# Side-chain replacements in a minibinder against a Bacillales aldo/keto reductase

A surface that mixes aromatic and aliphatic side chains with charges of both signs poses a chemical problem: a binder has to cover the nonpolar groups while leaving the polar ones either paired or in water. The target here, an aldo/keto reductase from Bacillales (possibly just one domain of it), presents such a mixture across strands, loops and helices.

Target sequence: MSLKDTITLANGVEMPRVGFGVWQVKDGEEAVNSVKWALETGYISIDTAAAYKNEAGVGKAIKESGINREDLFVTTKLWNSEQGYESTLKAFDASLDKLGLDYVDLYLIHWPVEGKTQDTWRAFEKLYKDKKSTCDRCL

Starting minibinder, 89 residues: DFSRIRHLEVYGEDYDPNGRVRLVEVNFHFNGDRLTAVLIDDDGRVADRAEAENVERLAVEFDVNERTGRVESVTVTVDGREYRLTLPQ

Predicted starting complex, target first:
């Protein structure tokens, strides 16, 4: 299995099968160095989440890498407390601001919250229509 | 060399009757000498897990039922030793 092997999603987007995750990596220098190492090693998929509290470091590493944004696959995730239509949109904008990106490649519901999934999904569809995510399927 | 990695995710395709791809994933968490592999089903729930130590080689194979297109299990190979993680059917 190569780091560049992909899965073709329903909308034709190619998602790398292997993602470098940053769970429990501290924001700041640790996150920046860890992600820079991964990118230098050949990982093209970086997986973070709002709950990991290190999106700023991830974004800085990506920016400093000089790698074309189109060549990377960036995933983040919506935390449980932010589910719902408007709260999802606000949380997504906060994640983009921390990442320093114009879009993410994949946005996930971290843990589904009963009763809120339809409104959260409506927000994901809006983000997709606005070109702020290239894949917004709930996984 | 896994000494600088704390977390990897590996995705496999799962069947969607409407022709959409659903995903299952294996999360690998490295903590010191210990590797924890957690299998996440297509609803985002933990289906199984395994632990191993002192990992030098890691391979993942998603076992798909050819008739249904569903992932039935994931075989994780750590330094030649196989761990089979199963999904509820």
């Amino acid at each position: 299995m190569s780091l560049k092997d992909t899965i073709t999603l329903a909308n034709g987007v190619e998602m790398p099968r292997v993602g470098f995750g940053v769970w429990q990596v501290k924001d700041g220098e640790e996150a920046v160095n860890s992600v820079k190492w991964a990118l230098e090693t050949g990982y093209i998929s970086i997986d973070t989440a709002a709950a990991y509290k290190n999106e700023a470091g991830v974004g800085k590493a990506i920016k400093e890498s000089g790698i074309n944004r189109e060549d990377l696959f960036v995933t983040t995730k919506l935390w449980n407390s932010e589910q719902g239509y408007e709260s999802t949109l606000k949380a997504f904008d906060a994640s983009l601001d921390k990442l320093g990106l114009d879009y993410v490649d994949l946005y996930l519901i971290h843990w589904p919250v009963e009763g809120k999934t339809q409104d959260t999904w409506r927000a994901f569809e809006k983000l997709y229509k606005d070109k702020k995510s290239t894949c917004d399927r709930c996984l | 060399d896994f000494s600088r990695i704390r977390h990897l995710e590996v995705y496999g395709e799962d069947y969607d009757p409407n022709g959409r791809v659903r995903l299952v994933e294996v999360n690998f968490h490295f903590n010191g000498d210990r590797l924890t592999a957690v299998l996440i089903d297509d609803d985002g729930r933990v289906a199984d897990r395994a632990e191993a130590e002192n990992v030098e080689r890691l391979a993942v194979e998603f076992d798909v039922n050819e008739r249904t297109g569903r992932v039935e299990s994931v075989t994780v190979t750590v330094d030649g030793r196989e761990y089979r993680l199963t999904l509820p059917q």

Every structure and every effect on binding below comes from a computational judgment of the interface, with nothing measured. Each mutant is made from and compared with the template, meaning the best design so far. The first template is the starting design, which cannot be placed on the target with confidence.

## Glu9 to Gln

Relative to the template, Glu9 to Gln seems to leave predicted complex formation unaffected. Gln9, on the binder's first strand, pairs its backbone with target Gly19 and both touches and hydrogen-bonds to target Asp47. The template offers no dependable contacts for comparison, and the replacement is not kept.

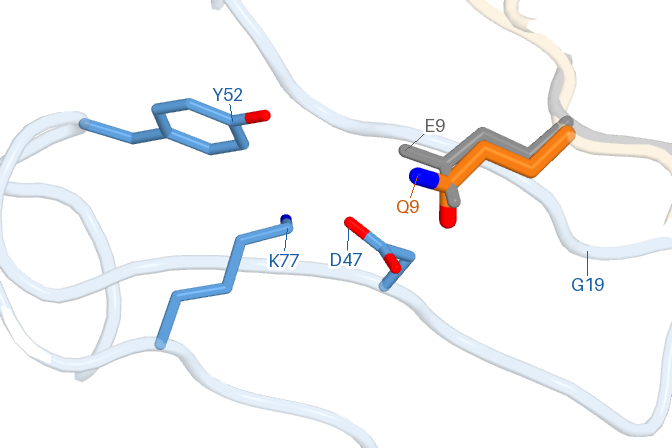
Glu9 to Gln near target Gly19, Asp47, Tyr52 and Lys77, with the old side chain gray, the new one orange and target residues blue. Dashes in these pictures mark polar contacts in a single prediction; some don't hold up in repeat predictions, and the text doesn't count them.

## Tyr11 to Thr and His29 to Phe

Grafting Tyr11 to Thr and His29 to Phe onto the template loosens its predicted grip. The first strand loses an aromatic ring and the second trades a polar ring for a nonpolar one. Neither design docks reliably, so contacts cannot explain the loss. Both replacements are dropped.

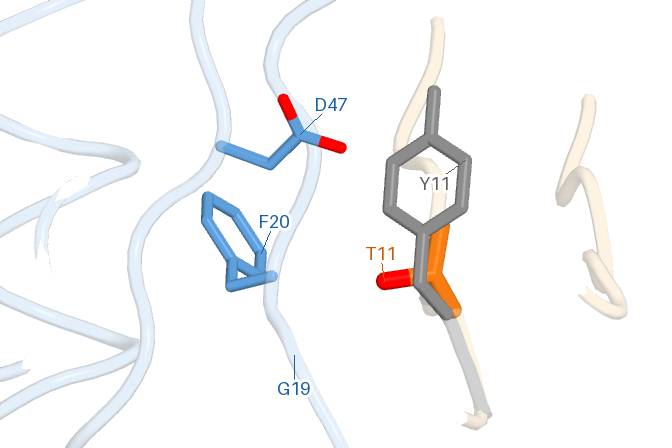
Tyr11 to Thr near target Gly19, Phe20 and Asp47, with the old binder laid onto the new pose.

## Leu8 to Glu

For the Leu8 to Glu mutant, the computed strength of binding shrinks. Placement remains uncertain, but a carboxylate may be costly to bury at this first-strand position. Leu8 stays.

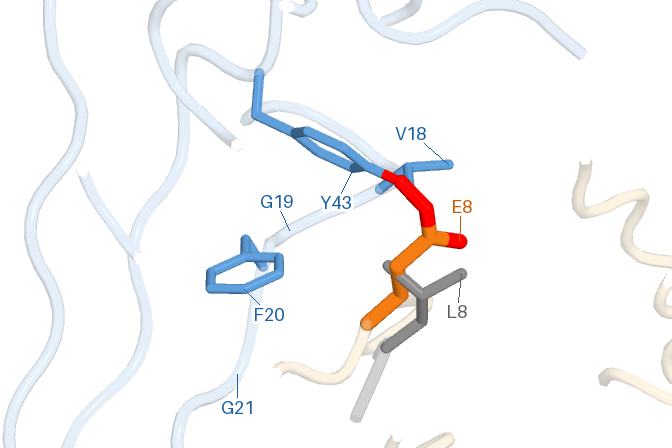
Leu8 to Glu near target Val18, Phe20 and Tyr43.

## Arg4 to Met and Leu23 to Val

Arg4 to Met with Leu23 to Val leaves the design an about equally good binder in the prediction. A loop charge disappears and a second-strand side chain shortens, with no trustworthy contacts before or after. The template is unchanged.

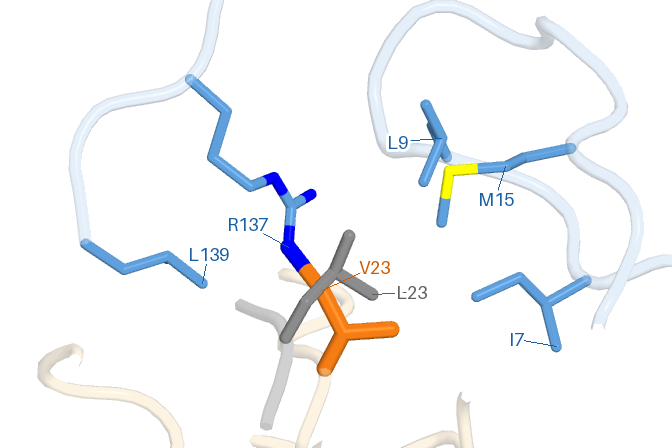
Leu23 to Val near target Ile7, Leu9 and Met15.

## Asp1 to Glu and Arg20 to Val

The model estimates that Asp1 to Glu with Arg20 to Val diminishes binding. The binder's N-terminal acid lengthens and its second strand loses a positive charge. Without a settled pose the cause stays open, and neither is kept.

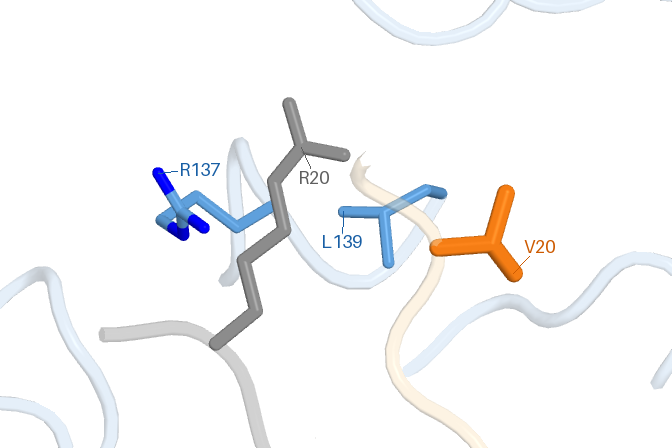
Arg20 to Val near target Arg137 and Leu139, with the old binder laid onto the new pose.

## Arg6 to Gln

Relative to the template, Arg6 to Gln is predicted to disfavor complex formation. Glutamine keeps hydrogen-bonding groups in this binder loop but lacks the positive charge. That charge may matter, though neither structure is certain enough to show a partner. Arg6 stays.

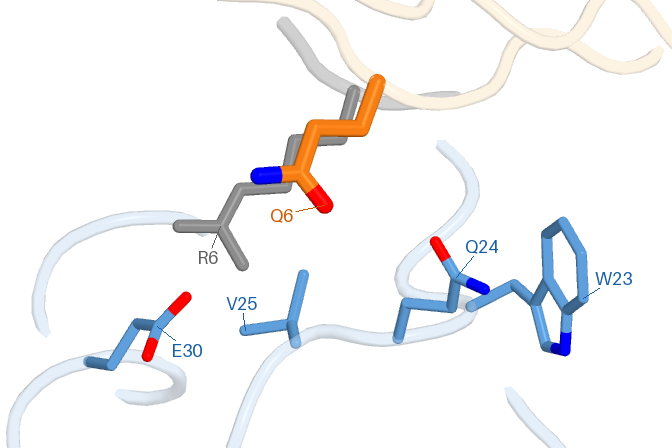
Arg6 to Gln near target Trp23, Gln24, Val25 and Glu30.

## Arg6 to His and Val10 to Gln

Introducing Arg6 to His and Val10 to Gln loosens the template's modelled grip. Histidine is shorter than arginine and mostly neutral, while glutamine makes a first-strand position polar. The complex is still poorly defined, so either could be responsible, and both are discarded.

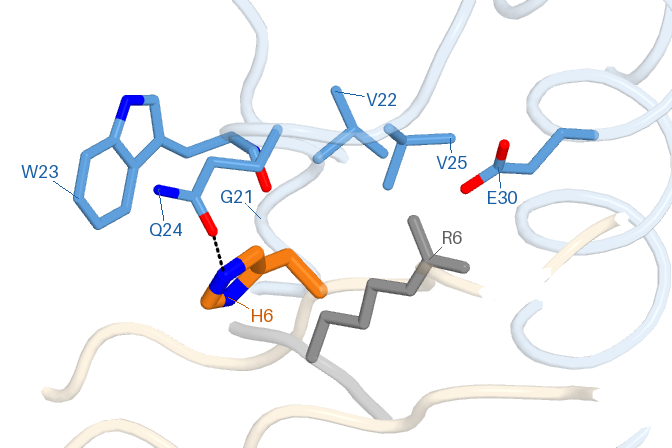
Arg6 to His near target Trp23, Gln24 and Glu30.

## Val21 to Gln and Arg45 to Phe

With Val21 to Gln and Arg45 to Phe, the predicted strength of binding grows greatly. A confident pose emerges, in which Gln21 on the binder's second strand hydrogen-bonds to the backbone of target Thr8 and Ala10 and rests against target Leu9. An amide can both donate and accept such bonds, which valine's side chain cannot.

Phe45, in a binder loop, makes no consistent target contact here. Gln21 is the more visible explanation, but the two replacements are not tested apart. Both enter the template.

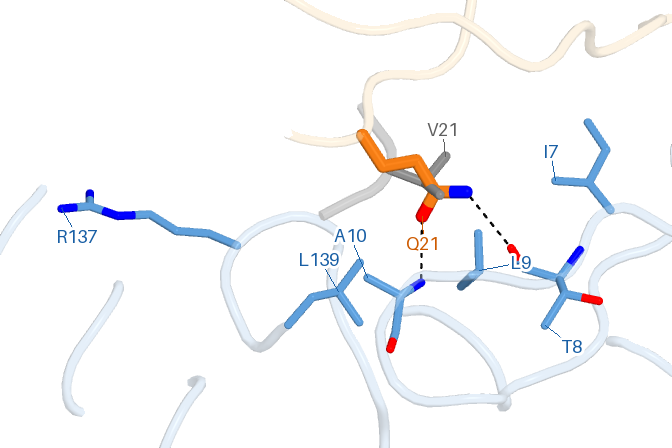
Val21 to Gln near target Thr8, Leu9 and Ala10.

## Arg4 to Asp and Leu8 to Lys

Arg4 to Asp with Leu8 to Lys yields a far weaker predicted binder. In the template, Arg4 lies against target Trp37 and Leu8 against target Tyr43; the mutant has no reliable placement. A short acid may cover tryptophan poorly, and a penalty for charge at binder position 8 would fit the earlier glutamate result. Neither is kept.

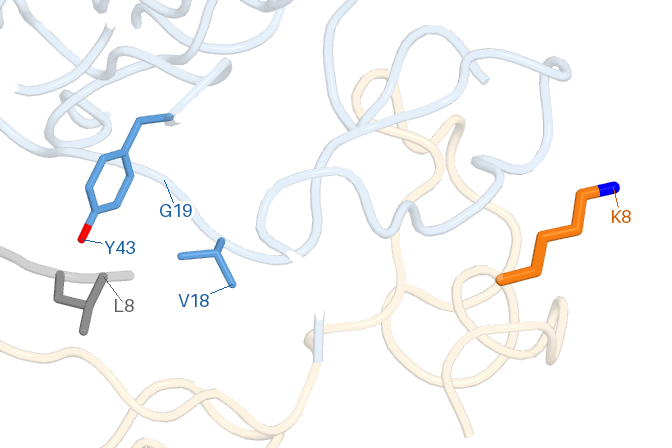
Leu8 to Lys near target Val18, Gly19 and Tyr43, with the mutant laid onto the template's pose.

## Gly12 to Leu and Gln21 to Ile

The model estimates that Gly12 to Leu with Gln21 to Ile reduces binding. On the first strand, Gly12 only grazes target Ile7 and Arg17, whereas Leu12 packs against target Met1, Arg17 and Val18 in an altered pose. Ile21 loses the hydrogen bonds to target Thr8 and Ala10 and finds no lasting contact. The added packing apparently fails to compensate, and the template stands.

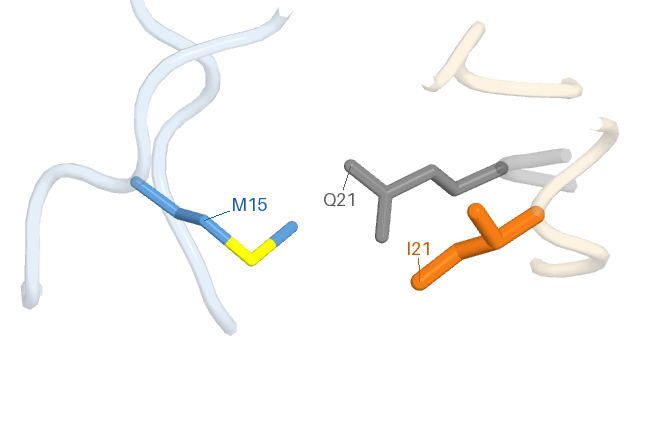
Gln21 to Ile with target Met15, the old binder laid onto the new pose.

## Glu9 to Asp

Relative to the template, Glu9 to Asp leaves computed complex formation about the same. The shorter acid gives up packing on target Gly19 and Asp47, but keeps the backbone bond to Gly19 and remains near the like charge of Asp47. Binder Leu8 gains contact with target Phe20. Together with the glutamine result, this suggests that the backbone matters more here than the side chain. Glu9 stays.

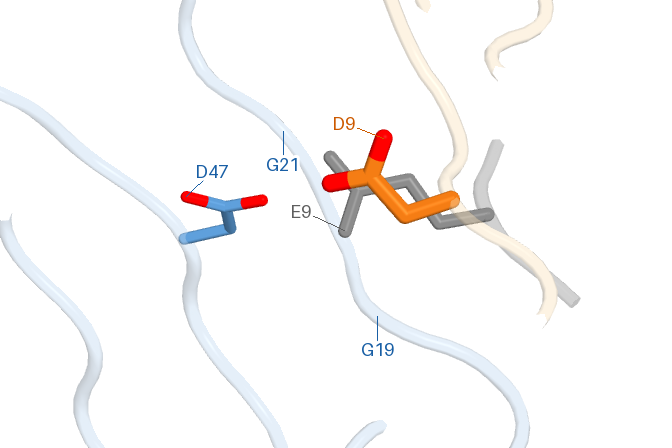
Glu9 to Asp near target Gly19, Gly21 and Asp47.

## Arg4 to Val and Ile5 to Tyr

Grafting Arg4 to Val and Ile5 to Tyr onto the template sharply loosens its predicted grip. Both original loop residues lean on target Trp37, and Ile5 also meets target Phe20. The mutant no longer docks with confidence, perhaps because valine lacks reach or tyrosine crowds the aromatic rings. It is set aside.

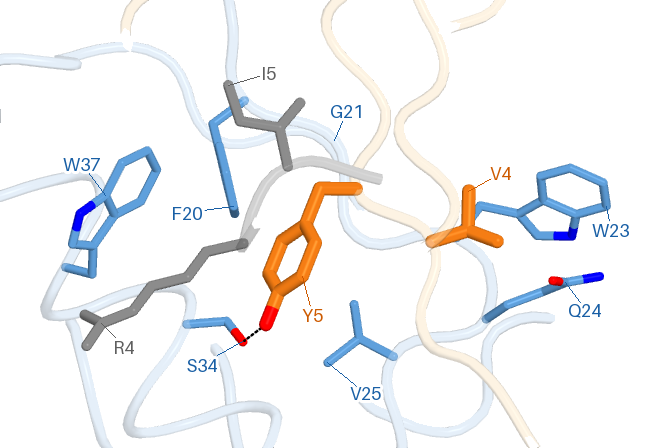
Arg4 to Val and Ile5 to Tyr near target Phe20, Ser34 and Trp37.

## Tyr11 to Lys

For the Tyr11 to Lys mutant, the expected strength of binding shrinks. Lysine preserves the packing on target Met15 and Arg17 and the backbone pairing with Arg17, but a further hydrogen bond from the binder backbone to that arginine is lost. A broad, neutral ring probably suits these neighbors better than a flexible cation does. Tyr11 stays.

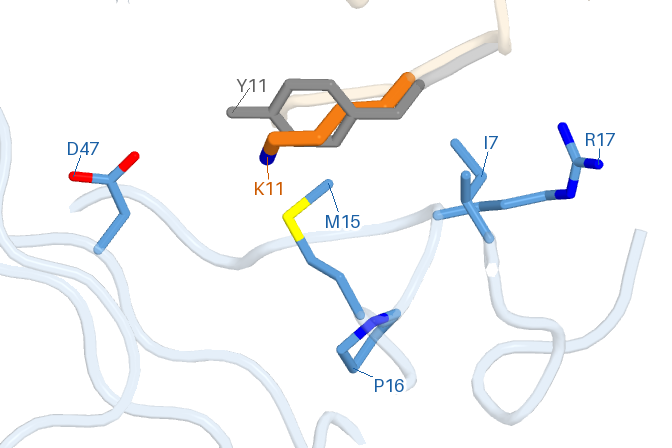
Tyr11 to Lys near target Met15, Pro16 and Arg17.

## Arg20 to Lys

Arg20 to Lys leaves the design a weaker binder by computation. Arginine only brushes target Arg137, while lysine brings its positive charge close to it, and binder Ile5 loses contact with target Phe20. Repulsion, the lost packing or both may account for the decline. The replacement is dropped.

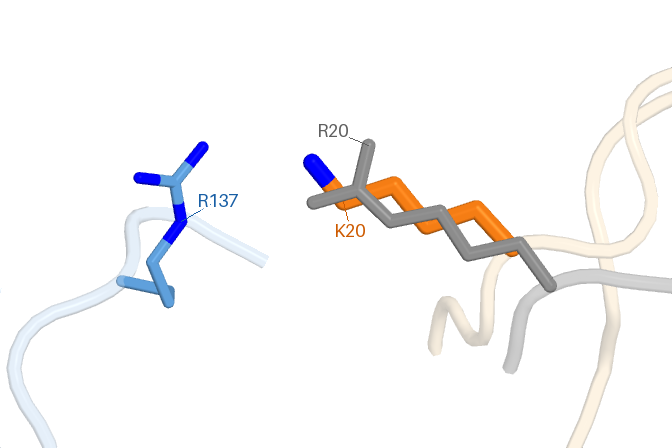
Arg20 to Lys near target Arg137.

## Arg6 to Met and Val60 to Ile

The model estimates that Arg6 to Met with Val60 to Ile greatly diminishes binding. In the template, Arg6 forms a salt bridge with target Glu30, and Val60 on the fifth strand scarcely reaches target Met1. The mutant's placement becomes uncertain. Losing the bridge is the likelier cause, in line with the glutamine and histidine mutants, although Ile60 may contribute. Neither is kept.

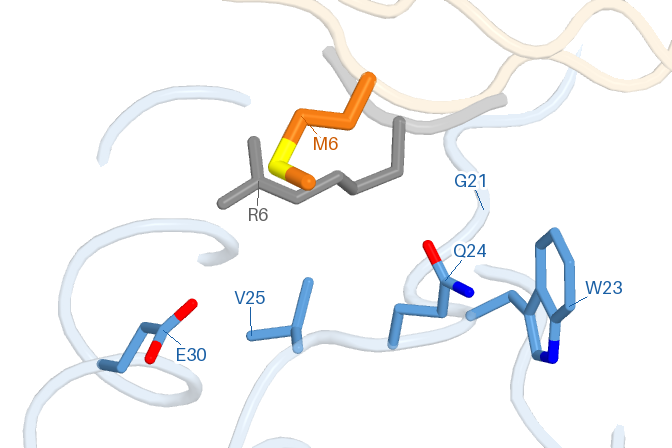
Arg6 to Met near target Trp23, Gln24 and Glu30.

## Arg6 to Lys and Glu25 to Arg

Relative to the template, Arg6 to Lys with Glu25 to Arg is predicted to favor complex formation. Lys6 retains the salt bridge to target Glu30 and adds a hydrogen bond to the backbone of target Gln24. On the second strand, Arg25 removes an acid from beside target Asp47 and lightly touches target Leu108.

Binder His7 also gains hydrogen bonds to the backbone of target Val22 and Trp23, plus packing on target Tyr52. Relieved repulsion and a better-seated loop are both plausible, and their shares cannot be separated. Both replacements join the template.

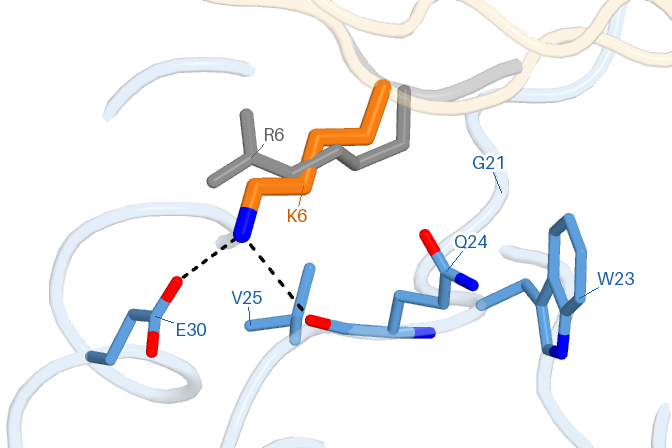
Arg6 to Lys near target Trp23, Gln24 and Glu30.

## His7 to Ser and Val60 to Ser

Adding His7 to Ser and Val60 to Ser greatly loosens the template's computed grip. His7, on the first strand, pairs with target Gly21, bonds to the backbone of Val22 and Trp23, and nestles against Trp23 and Tyr52. The mutant has no dependable pose. Serine is probably too small to do all this, though a polar residue at binder position 60, with its marginal target contact, could instead unsettle the binder's sheet. Both are discarded.

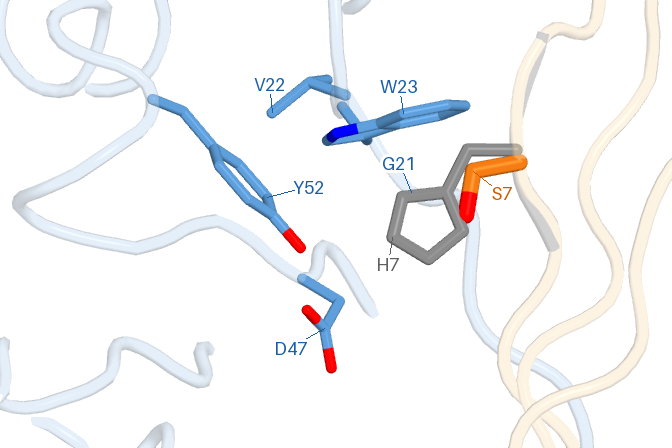
His7 to Ser near target Gly21, Val22, Trp23 and Tyr52.

## Arg20 to Asp

For the Arg20 to Asp mutant, the predicted strength of binding roughly persists. Neither residue holds a target contact on this template, and binder Leu23 loses its packing on target Ile7. Reversing the charge brings no benefit, so the earlier lysine result is unlikely to reflect a simple preference for acid. Arg20 stays.

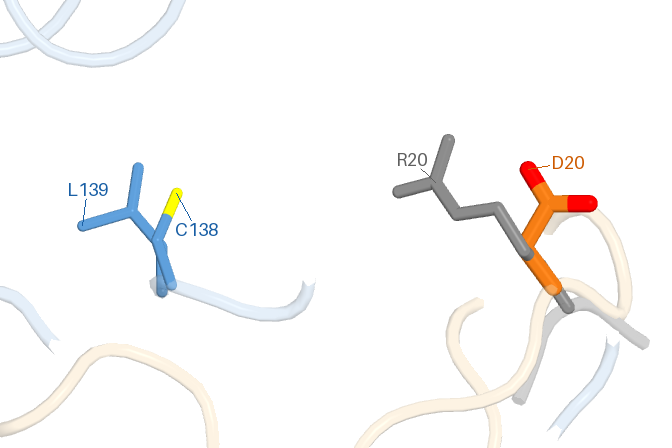
Arg20 to Asp near target Cys138 and Leu139.

## Arg57 to Asp

Arg57 to Asp makes the design a far stronger predicted binder. This loop position has no persistent target contact before or after, and the gain elsewhere is packing of binder Lys6 on target Gln24. The contacts do not explain so large an effect; a change in loop shape or overall charge is possible. Asp57 is carried forward.

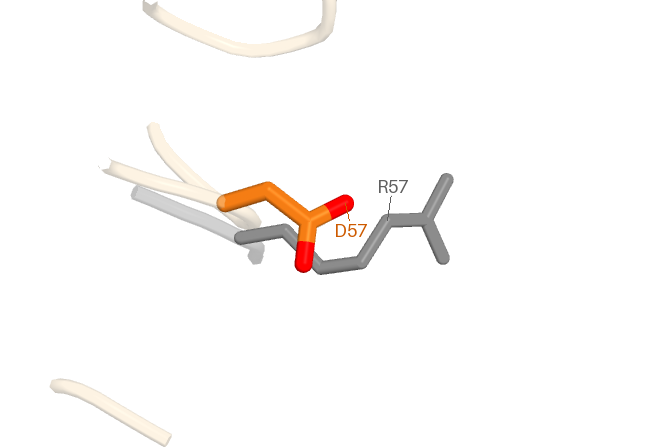
Arg57 to Asp, with no target residue close enough to be drawn.

## The resulting design

The best design overall carries Arg6 to Lys, Val21 to Gln, Glu25 to Arg, Arg45 to Phe and Arg57 to Asp. It has a confidently modelled interface and is predicted to bind far better than the start.

Final sequence: DFSRIKHLEVYGEDYDPNGRQRLVRVNFHFNGDRLTAVLIDDDGFVADRAEAENVEDLAVEFDVNERTGRVESVTVTVDGREYRLTLPQ

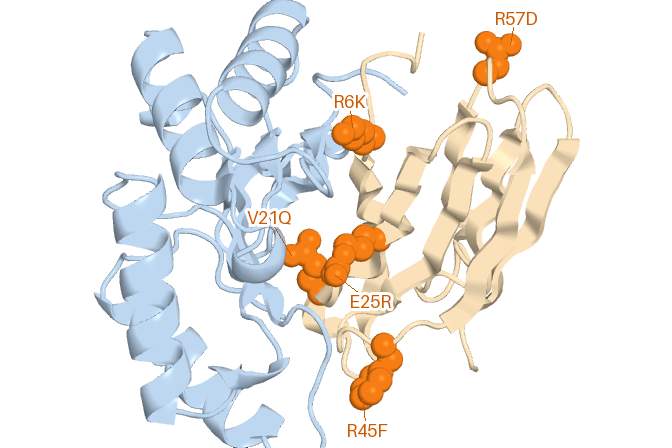
The whole final complex, with the target pale blue, the binder pale orange and the side chains that differ from the start as orange spheres.

## What this target wants

The predictions favor a binder strand that pairs with the target's backbone, with binder His7, Glu9 and Tyr11 bonding to target Gly21, Gly19 and Arg17. Along it they favor a hydrogen-bonding ring at position 7, a nonpolar side chain at 8 against target Tyr43, and an aromatic at 11 against target Met15. Position 9 tolerates either acid, and glutamine on the starting design.

In the preceding binder loop, they favor a positive charge at 6 for target Glu30, with Arg4 and Ile5 covering target Trp37. On the second strand, they favor an amide at 21 for the backbone of target Thr8 and Ala10, and possibly no acid at 25 beside target Asp47. Binder Leu23 covers target Ile7, Leu9 and Met15, while binder His29 meets target Trp23. Binder Ile40 and Val46 rest on target Trp111, and in the final complex binder Phe45 reaches target Pro112.

The predictions argue against a neutral residue at binder position 6, charge at 8, and lysine at 11 or 20. Cautions against short side chains at 4 or 7, bulk at 5 and a nonpolar residue at 21 are less certain, since they rest on paired replacements. Aspartate at 57 is strongly favored without any steady target contact, so positions outside the interface also deserve testing.